# Mutating a minibinder against a Streptomyces tetratricopeptide repeat protein

The target was a tetratricopeptide repeat protein from Streptomyces goshikiensis, possibly a single domain of it.

Target sequence: MGLVTRWFVTWLWAAALLEGVLTDRLRVLGPEHPHTLATRLDVARWLTNAGEYGRATAELYALLPEQIDALGADHPSVEATRAALSRASTQNSAAPTPTDD

Starting binder: SKEFEKILKGLEKQSPESIAAMEKILAKAKATDDPKEKEALGEAFLDVWEPILAALSTTYAKQPLENRMKIAPLVTDVKGVVIDFQQVMNDKS

This is the structural model for those sequences.
């Protein structure tokens, strides 16, 4: 199995697994639980790495105020979410780097 | 069940060992701009990541919700280093 195929297959498995964890945590812990909020950040970062910038940006915009309310504005997770949002939104508006890179 | 407890104990041992190995590879990936070294680090990362992903994924899929909630922290612990590695490799593309 080639290297590109290995990354693609592991990407599909990992995405499904992480989405499953989020679904279960939403169901059992609720949408405001710190573990649920952390999982949403993981999913959004995964989407950004996959090139799903619009979807990632939307998820992070929704997540940030919920984290601030639940954890406080100075919590390390809030800063991590701000960084993730900046990364995703920059990619979303700029599109991929020009072809000379 | 007794079978699940054995599987969970195995994952609880395997997960931190896999994370430690992946973190070493991540540190090297952050330190290099050499494309040949980055490709080799990607292969090394996959060699560690694929077995733990397969173990977590196949176990999670077979379990009722109560047991899945016990596996979930192991998934999120491993996923953190994987997400970081992907970000580093994407940022240096």
């Amino acid at each position: 199995m080639g290297l590109v195929t290995r990354w693609f297959v592991t990407w599909l498995w990992a995405a499904a697994l992480l989405e499953g964890v989020l679904t279960d945590r939403l169901r059992v812990l609720g949408p405001e639980h710190p573990h649920t909020l952390a999982t949403r950040l993981d999913v959004a970062r995964w989407l950004t790495n996959a090139g799903e910038y619009g979807r990632a940006t939307a998820e992070l915009y929704a997540l940030l105020p919920e984290q601030i309310d639940a954890l406080g504005a100075d919590h390390p997770s809030v800063e991590a979410t701000r960084a993730a949002l900046s990364r995703a939104s920059t990619q979303n508006s700029a599109a991929p780097t020009p072809t000379d890179d | 069940s007794k079978e699940f407890e054995k599987i969970l104990k195995g994952l609880e041992k395997q997960s931190p060992e896999s994370i430690a190995a992946m973190e070493k590879i991540l540190a090297k990936a952050k330190a290099t701009d050499d494309p040949k070294e980055k490709e080799a680090l990607g292969e090394a990362f996959l060699d560690v990541w694929e077995p733990i992903l397969a173990a977590l994924s196949t176990t999670y899929a077979k379990q009722p919700l109560e047991n899945r909630m016990k596996i979930a922290p192991l998934v999120t612990d491993v996923k953190g280093v994987v997400i970081d590695f992907q970000q580093v490799m994407n940022d240096k593309s």

All structures and effects on binding described here were predicted by computation, and none was measured.

1. The first candidate carried S15A, in the binder's first helix, where Ser15 had no steady contact with the target. It ranked about the same as the starting design, which remained the template for further mutations. Alanine made no lasting contact either, so the interface probably had little to respond to.

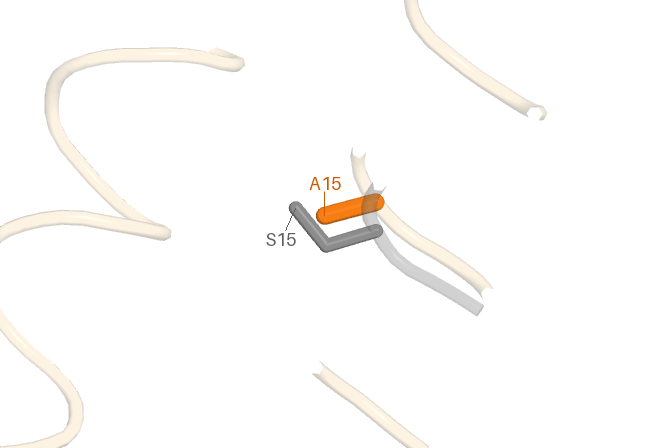
S15A, with no target residue near enough to draw; close-ups show the old side chain in gray, the new one in orange and any target residues in blue. Dashes in these pictures mark polar contacts in a single prediction; a bond that most other predictions lack is treated as absent in the text.

2. E43H replaced a second-helix glutamate that lay against the target's Leu3. Predicted affinity was essentially unchanged. Histidine kept that contact and hydrogen-bonded to target Arg6, but the binder's Leu46 lost target Leu3, its Trp49 lost target Ala14, and the hydrogen bonding around target Asn49 shifted. Gains and losses may have cancelled.

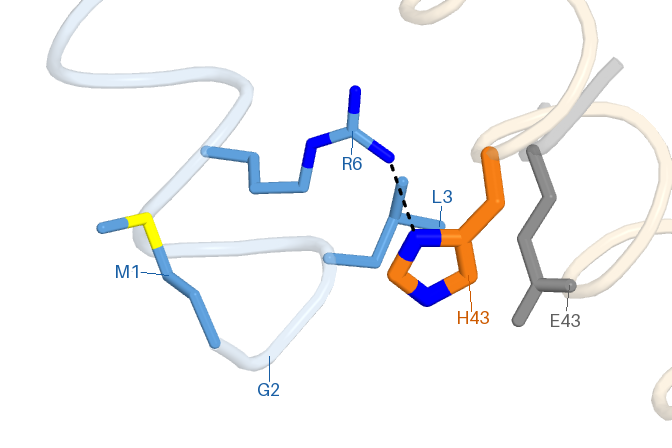
E43H beside target Met1, Gly2, Leu3 and Arg6.

3. In the binder's third helix, M69S shortened a methionine that stretched across target Asp24, Arg25, Val28 and Leu29. The candidate was predicted to bind more weakly and was dropped. Serine only grazed Val28, and the binder's Ile83 also lost contact with target Asp42. This partly hydrophobic patch probably needed the reach and nonpolar surface that methionine supplied.

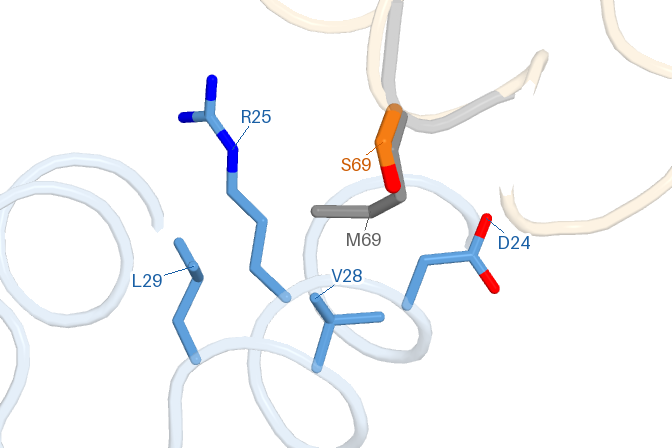
M69S with target Asp24, Arg25, Val28 and Leu29.

4. E50A removed a binder glutamate that formed a salt bridge with target Arg6 and rested on Thr10. The ranking hardly moved. Alanine barely reached Arg6, which suggested that the bridge had been worth little, as is common when water competes for both charges.

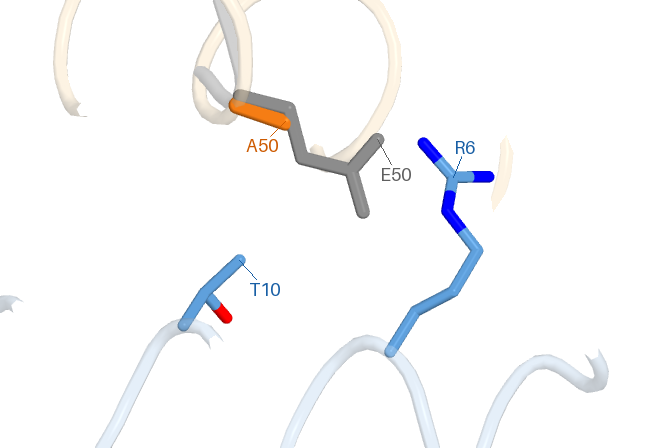
E50A near target Arg6 and Thr10.

5. L53S put a small polar residue in place of a second-helix leucine that contacted target Thr10, Trp13 and Ala14. The modelled interface was neither better nor worse. Serine made no steady contact, and the binder's Leu46 took over from Glu50 against target Thr10. Leucine had apparently contributed less than its packing implied.

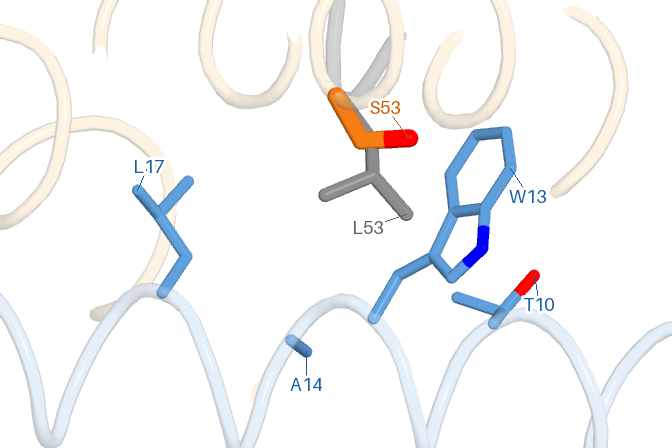
L53S facing target Thr10, Trp13, Ala14 and Leu17.

6. K38L and D47N came together in the second helix. The binder's Lys38 had no steady target contact, while Asp47 formed a salt bridge with target Arg6. Predicted affinity increased, and the double mutant became the template. Leu38 also stayed off the target, and Asn47 held Arg6 through a hydrogen bond. These contacts did not explain the gain, and this comparison could not assign it to either mutation.

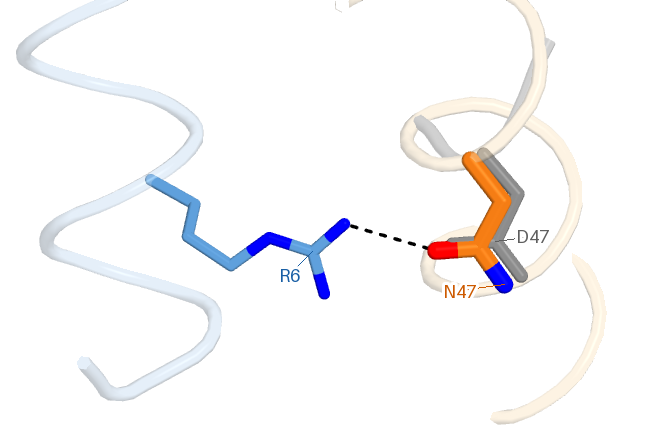
D47N, one of the paired mutations, with target Arg6.

7. E23K reversed a charge in the binder's first helix, where Glu23 did not engage the target. The candidate ranked level with the template. Lysine found no partner either, and although the binder's Gln86 picked up a contact with target Trp7, the charge at this position seemed unimportant.

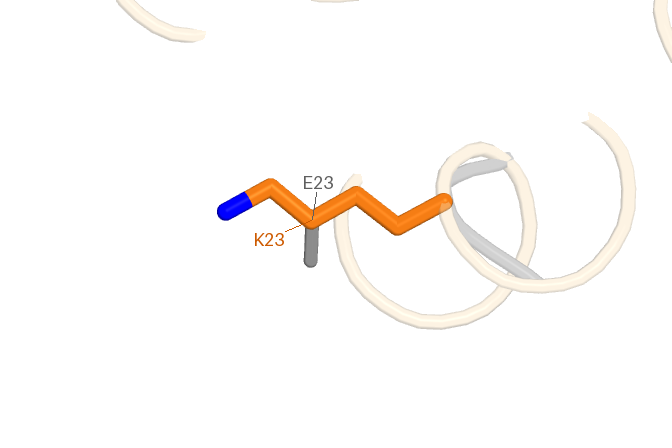
E23K, with no target residue close enough to be shown.

8. R68F exchanged a third-helix arginine for an aromatic ring. The binder's Arg68 had formed a salt bridge with target Asp24 while lying near the like charge of target Arg27. This candidate ranked far worse and was discarded. The complex could no longer be modelled with confidence, so no new contacts could be read. Pairing with Asp24 may have helped position the binder, outweighing any repulsion from Arg27, though the ring's bulk could also have been at fault.

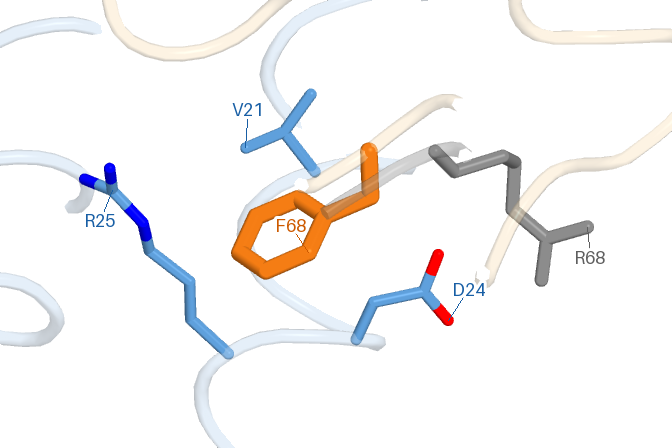
R68F with target Val21, Asp24 and Arg25.

9. L53N returned to the binder leucine that lay against target Thr10, Trp13 and Ala14. The modelled interface improved, and the mutation was carried forward. Asparagine kept contact with Thr10 and Ala14 and hydrogen-bonded to the Thr10 backbone. Nearby, the binder's Trp49 gained target Trp7 and Trp11, and its Leu46 replaced Glu50 against target Thr10. Since serine had brought no gain, polarity alone was an unlikely explanation; asparagine probably had the length to hydrogen-bond while still packing.

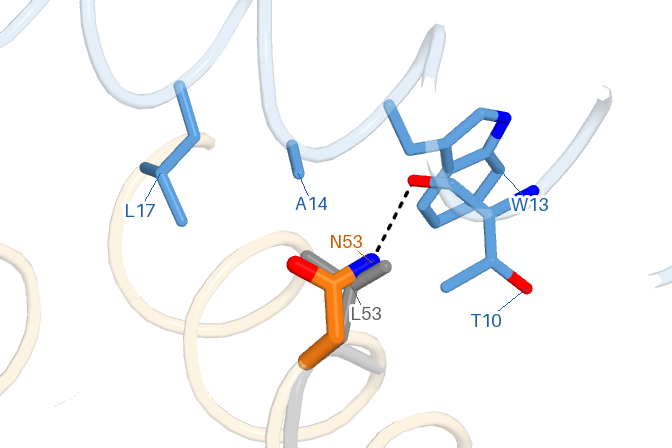
L53N opposite target Thr10, Trp13, Ala14 and Leu17.

10. T76A trimmed a third-helix threonine that only brushed target Leu18, Val21, Arg25, Thr39 and Asp42. Predicted binding stayed much the same. Alanine retained a glancing contact with Arg25, and the binder's Tyr60 settled against target Gly20. Threonine seemed to have been too loosely engaged to be missed.

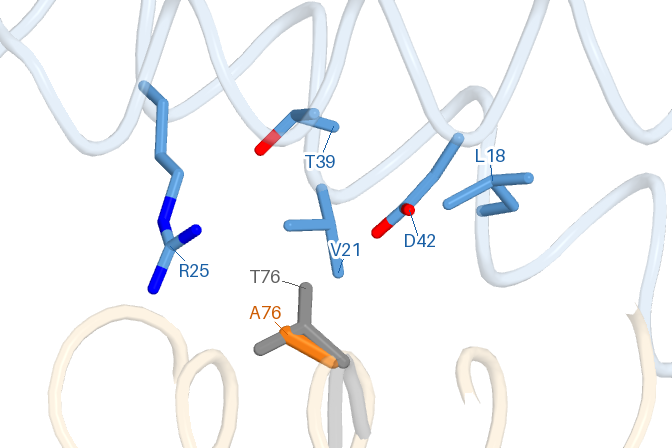
T76A among target Leu18, Val21, Arg25, Thr39 and Asp42.

11. N47D restored the original aspartate where the binder's Asn47 hydrogen-bonded to target Arg6. There was no appreciable change in rank, so the template kept asparagine. The salt bridge returned, and Arg6 appeared equally content with either partner. This hinted that K38L lay behind the earlier joint gain, perhaps through an effect on the binder's own helix, although L53N had since altered the background.

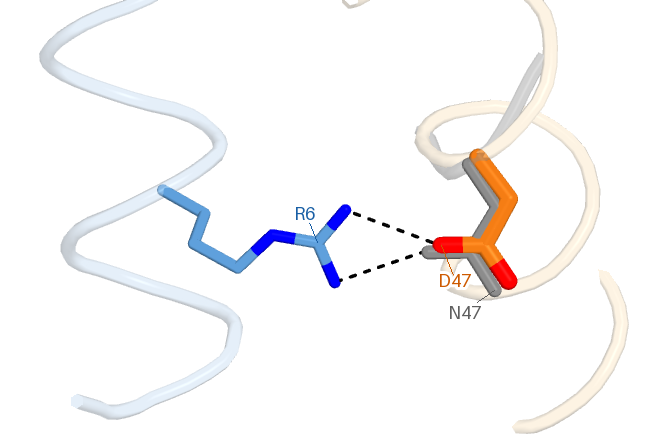
N47D next to target Arg6.

12. L65V and T76I were combined in the third helix. The binder's Leu65 rested on target Asp24 and Val28, while its Thr76 skimmed the target surface around Val21. Together they left predicted affinity about where it was. The shorter Val65 scarcely reached its former partners, whereas Ile76 packed against Val21 and the binder's Tyr60 gained target Gly20. Closer packing at one site may have offset looser packing at the other.

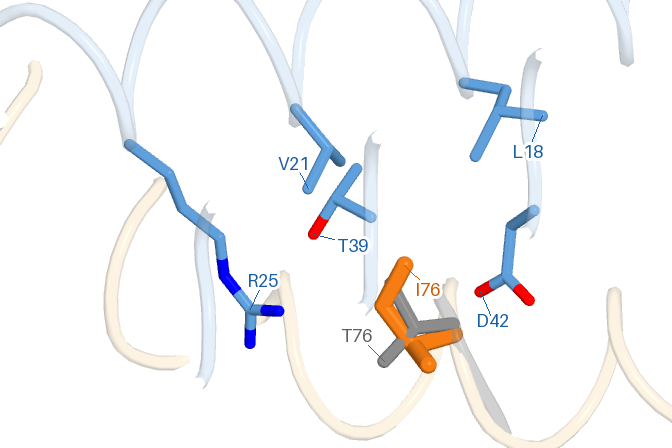
T76I, one mutation of the pair, with target Leu18, Val21, Arg25, Thr39 and Asp42.

13. E50A was tried again on the newer template, where the binder's Glu50 still bridged to target Arg6. Once more the ranking held steady. Alanine lightly touched target Thr10, while the binder's Ala54 gained target Trp13 and its Lys79 hydrogen-bonded to the backbone of target Ala14. The salt bridge thus looked dispensable in both backgrounds.

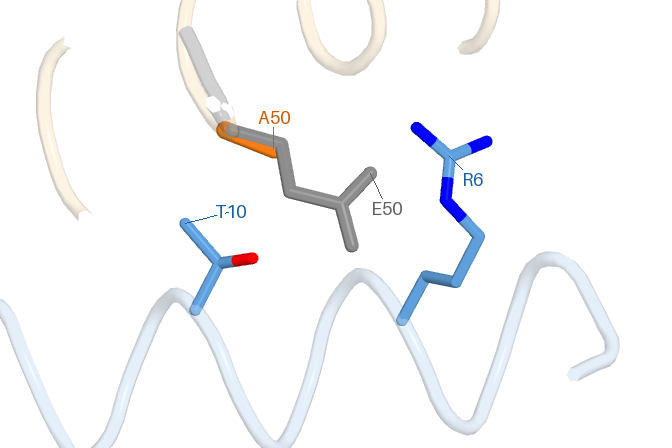
E50A in the newer template, with target Arg6 and Thr10.

14. Y60W enlarged a second-helix tyrosine that lay on target Leu17 and Val21 and hydrogen-bonded to Asp24. The candidate was predicted to bind about as tightly as the template. Tryptophan covered those residues and Gly20 but gave up the hydrogen bond, while the binder's Met69 lost target Arg25 and its Lys79 lost target Leu18. The broader ring probably recovered only what it cost.

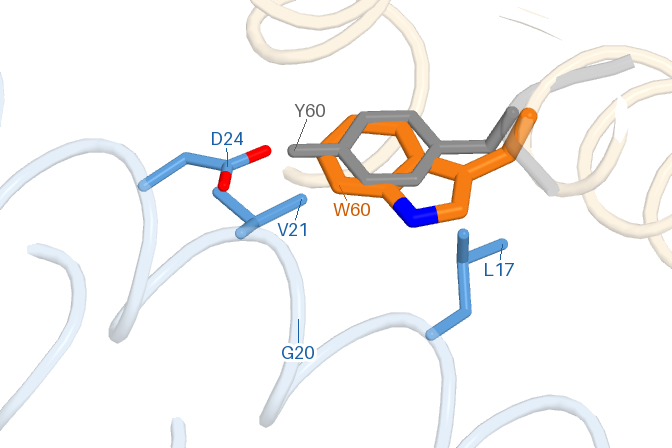
Y60W against target Leu17, Gly20, Val21 and Asp24.

15. Q86E placed a charge in the third helix, where the binder's Gln86 hydrogen-bonded to target Trp7 and contacted both Trp7 and Asn49. The modelled interface was of similar quality. Glutamate stayed against Asn49 and hydrogen-bonded to target Trp11 instead, apparently an even exchange of tryptophan partners.

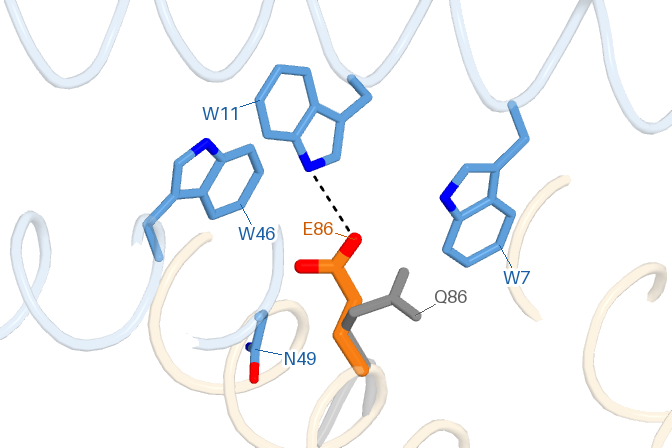
Q86E with target Trp7, Trp11, Trp46 and Asn49.

16. I83M altered a third-helix isoleucine that sat against target Asp42, Arg45 and Trp46 and made a backbone hydrogen bond to Asn49. Predicted affinity decreased, and isoleucine was retained. Methionine kept all the same partners, so the contacts alone did not account for the loss. The branched, less flexible isoleucine may simply have fitted this surface better.

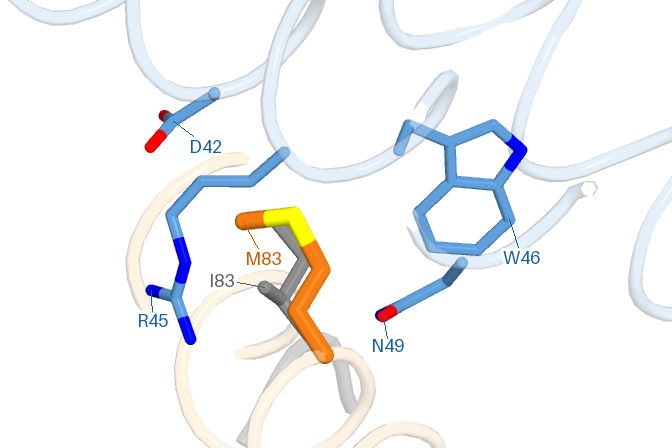
I83M beside target Asp42, Arg45, Trp46 and Asn49.

17. K79Y replaced a third-helix lysine lying among target Ala14, Leu18 and Trp46. The candidate ranked on a par with the template and was not adopted. Tyrosine contacted target Ala14, Leu17 and Leu18, but the binder's Asn53 lost both its hydrogen bond to the target Thr10 backbone and its contact with Ala14. The ring may have suited this nonpolar patch while disturbing its neighbour.

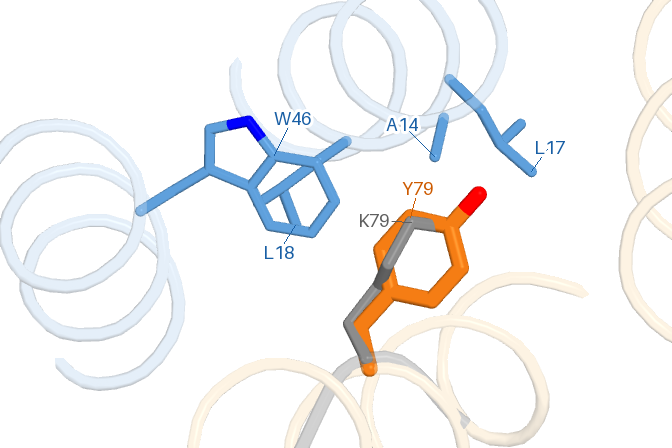
K79Y with target Ala14, Leu17, Leu18 and Trp46.

18. K79L changed the same lysine, with its contacts to target Ala14, Leu18 and Trp46, to leucine. This candidate was predicted to bind more tightly and became the template. Leucine kept Ala14 and Leu18 but not Trp46, and the binder's Trp49 lost target Ala14. The gain therefore probably came from taking a charge out of a hydrophobic patch with a side chain compact enough, unlike tyrosine, to leave the binder's Asn53 undisturbed.

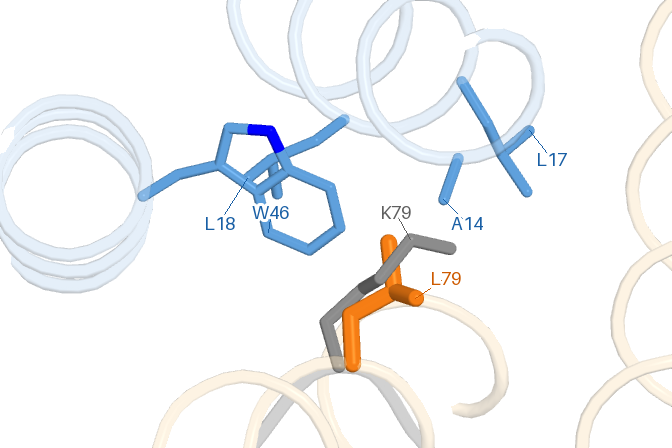
K79L with target Ala14, Leu17, Leu18 and Trp46.

The best design overall carried K38L, D47N, L53N and K79L. It ranked far better than the starting binder, and its interface was modelled with confidence.

Final binder: SKEFEKILKGLEKQSPESIAAMEKILAKAKATDDPKELEALGEAFLNVWEPINAALSTTYAKQPLENRMKIAPLVTDVLGVVIDFQQVMNDKS

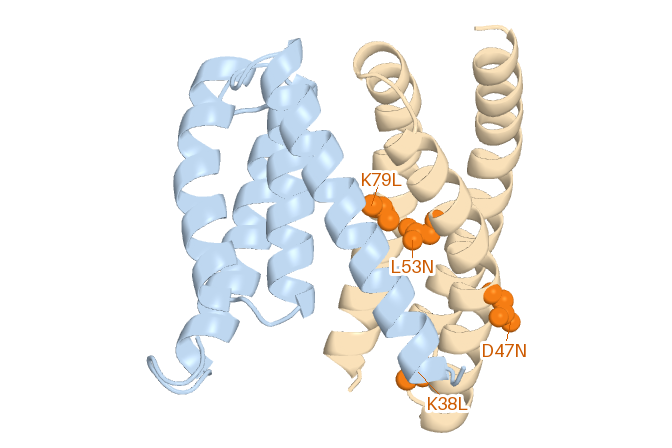
The whole final complex, with the target in pale blue, the binder in pale orange and side chains that differ from the start as orange spheres.

For this target, the predictions favored a binder that laid its second and third helices across a largely hydrophobic helical surface. The positions most sensitive to mutation were on the binder's third helix: a positively charged Arg68 opposite target Asp24, a long nonpolar Met69 over target Val28 and Leu29, and a branched Ile83 against target Asp42, Arg45 and Trp46. Predicted binding also benefited from a compact hydrophobic leucine at binder position 79, facing target Ala14 and Leu18, and from an asparagine at 53 that could reach the backbone of target Thr10. The binder's Leu38 may have helped indirectly.

Either tyrosine or tryptophan served at binder position 60, and adding or removing polar contacts to target Arg6 generally made little difference. The changes to avoid, by these predictions, were an aromatic ring in place of the binder's Arg68, a small polar residue at 69 and a flexible methionine at 83.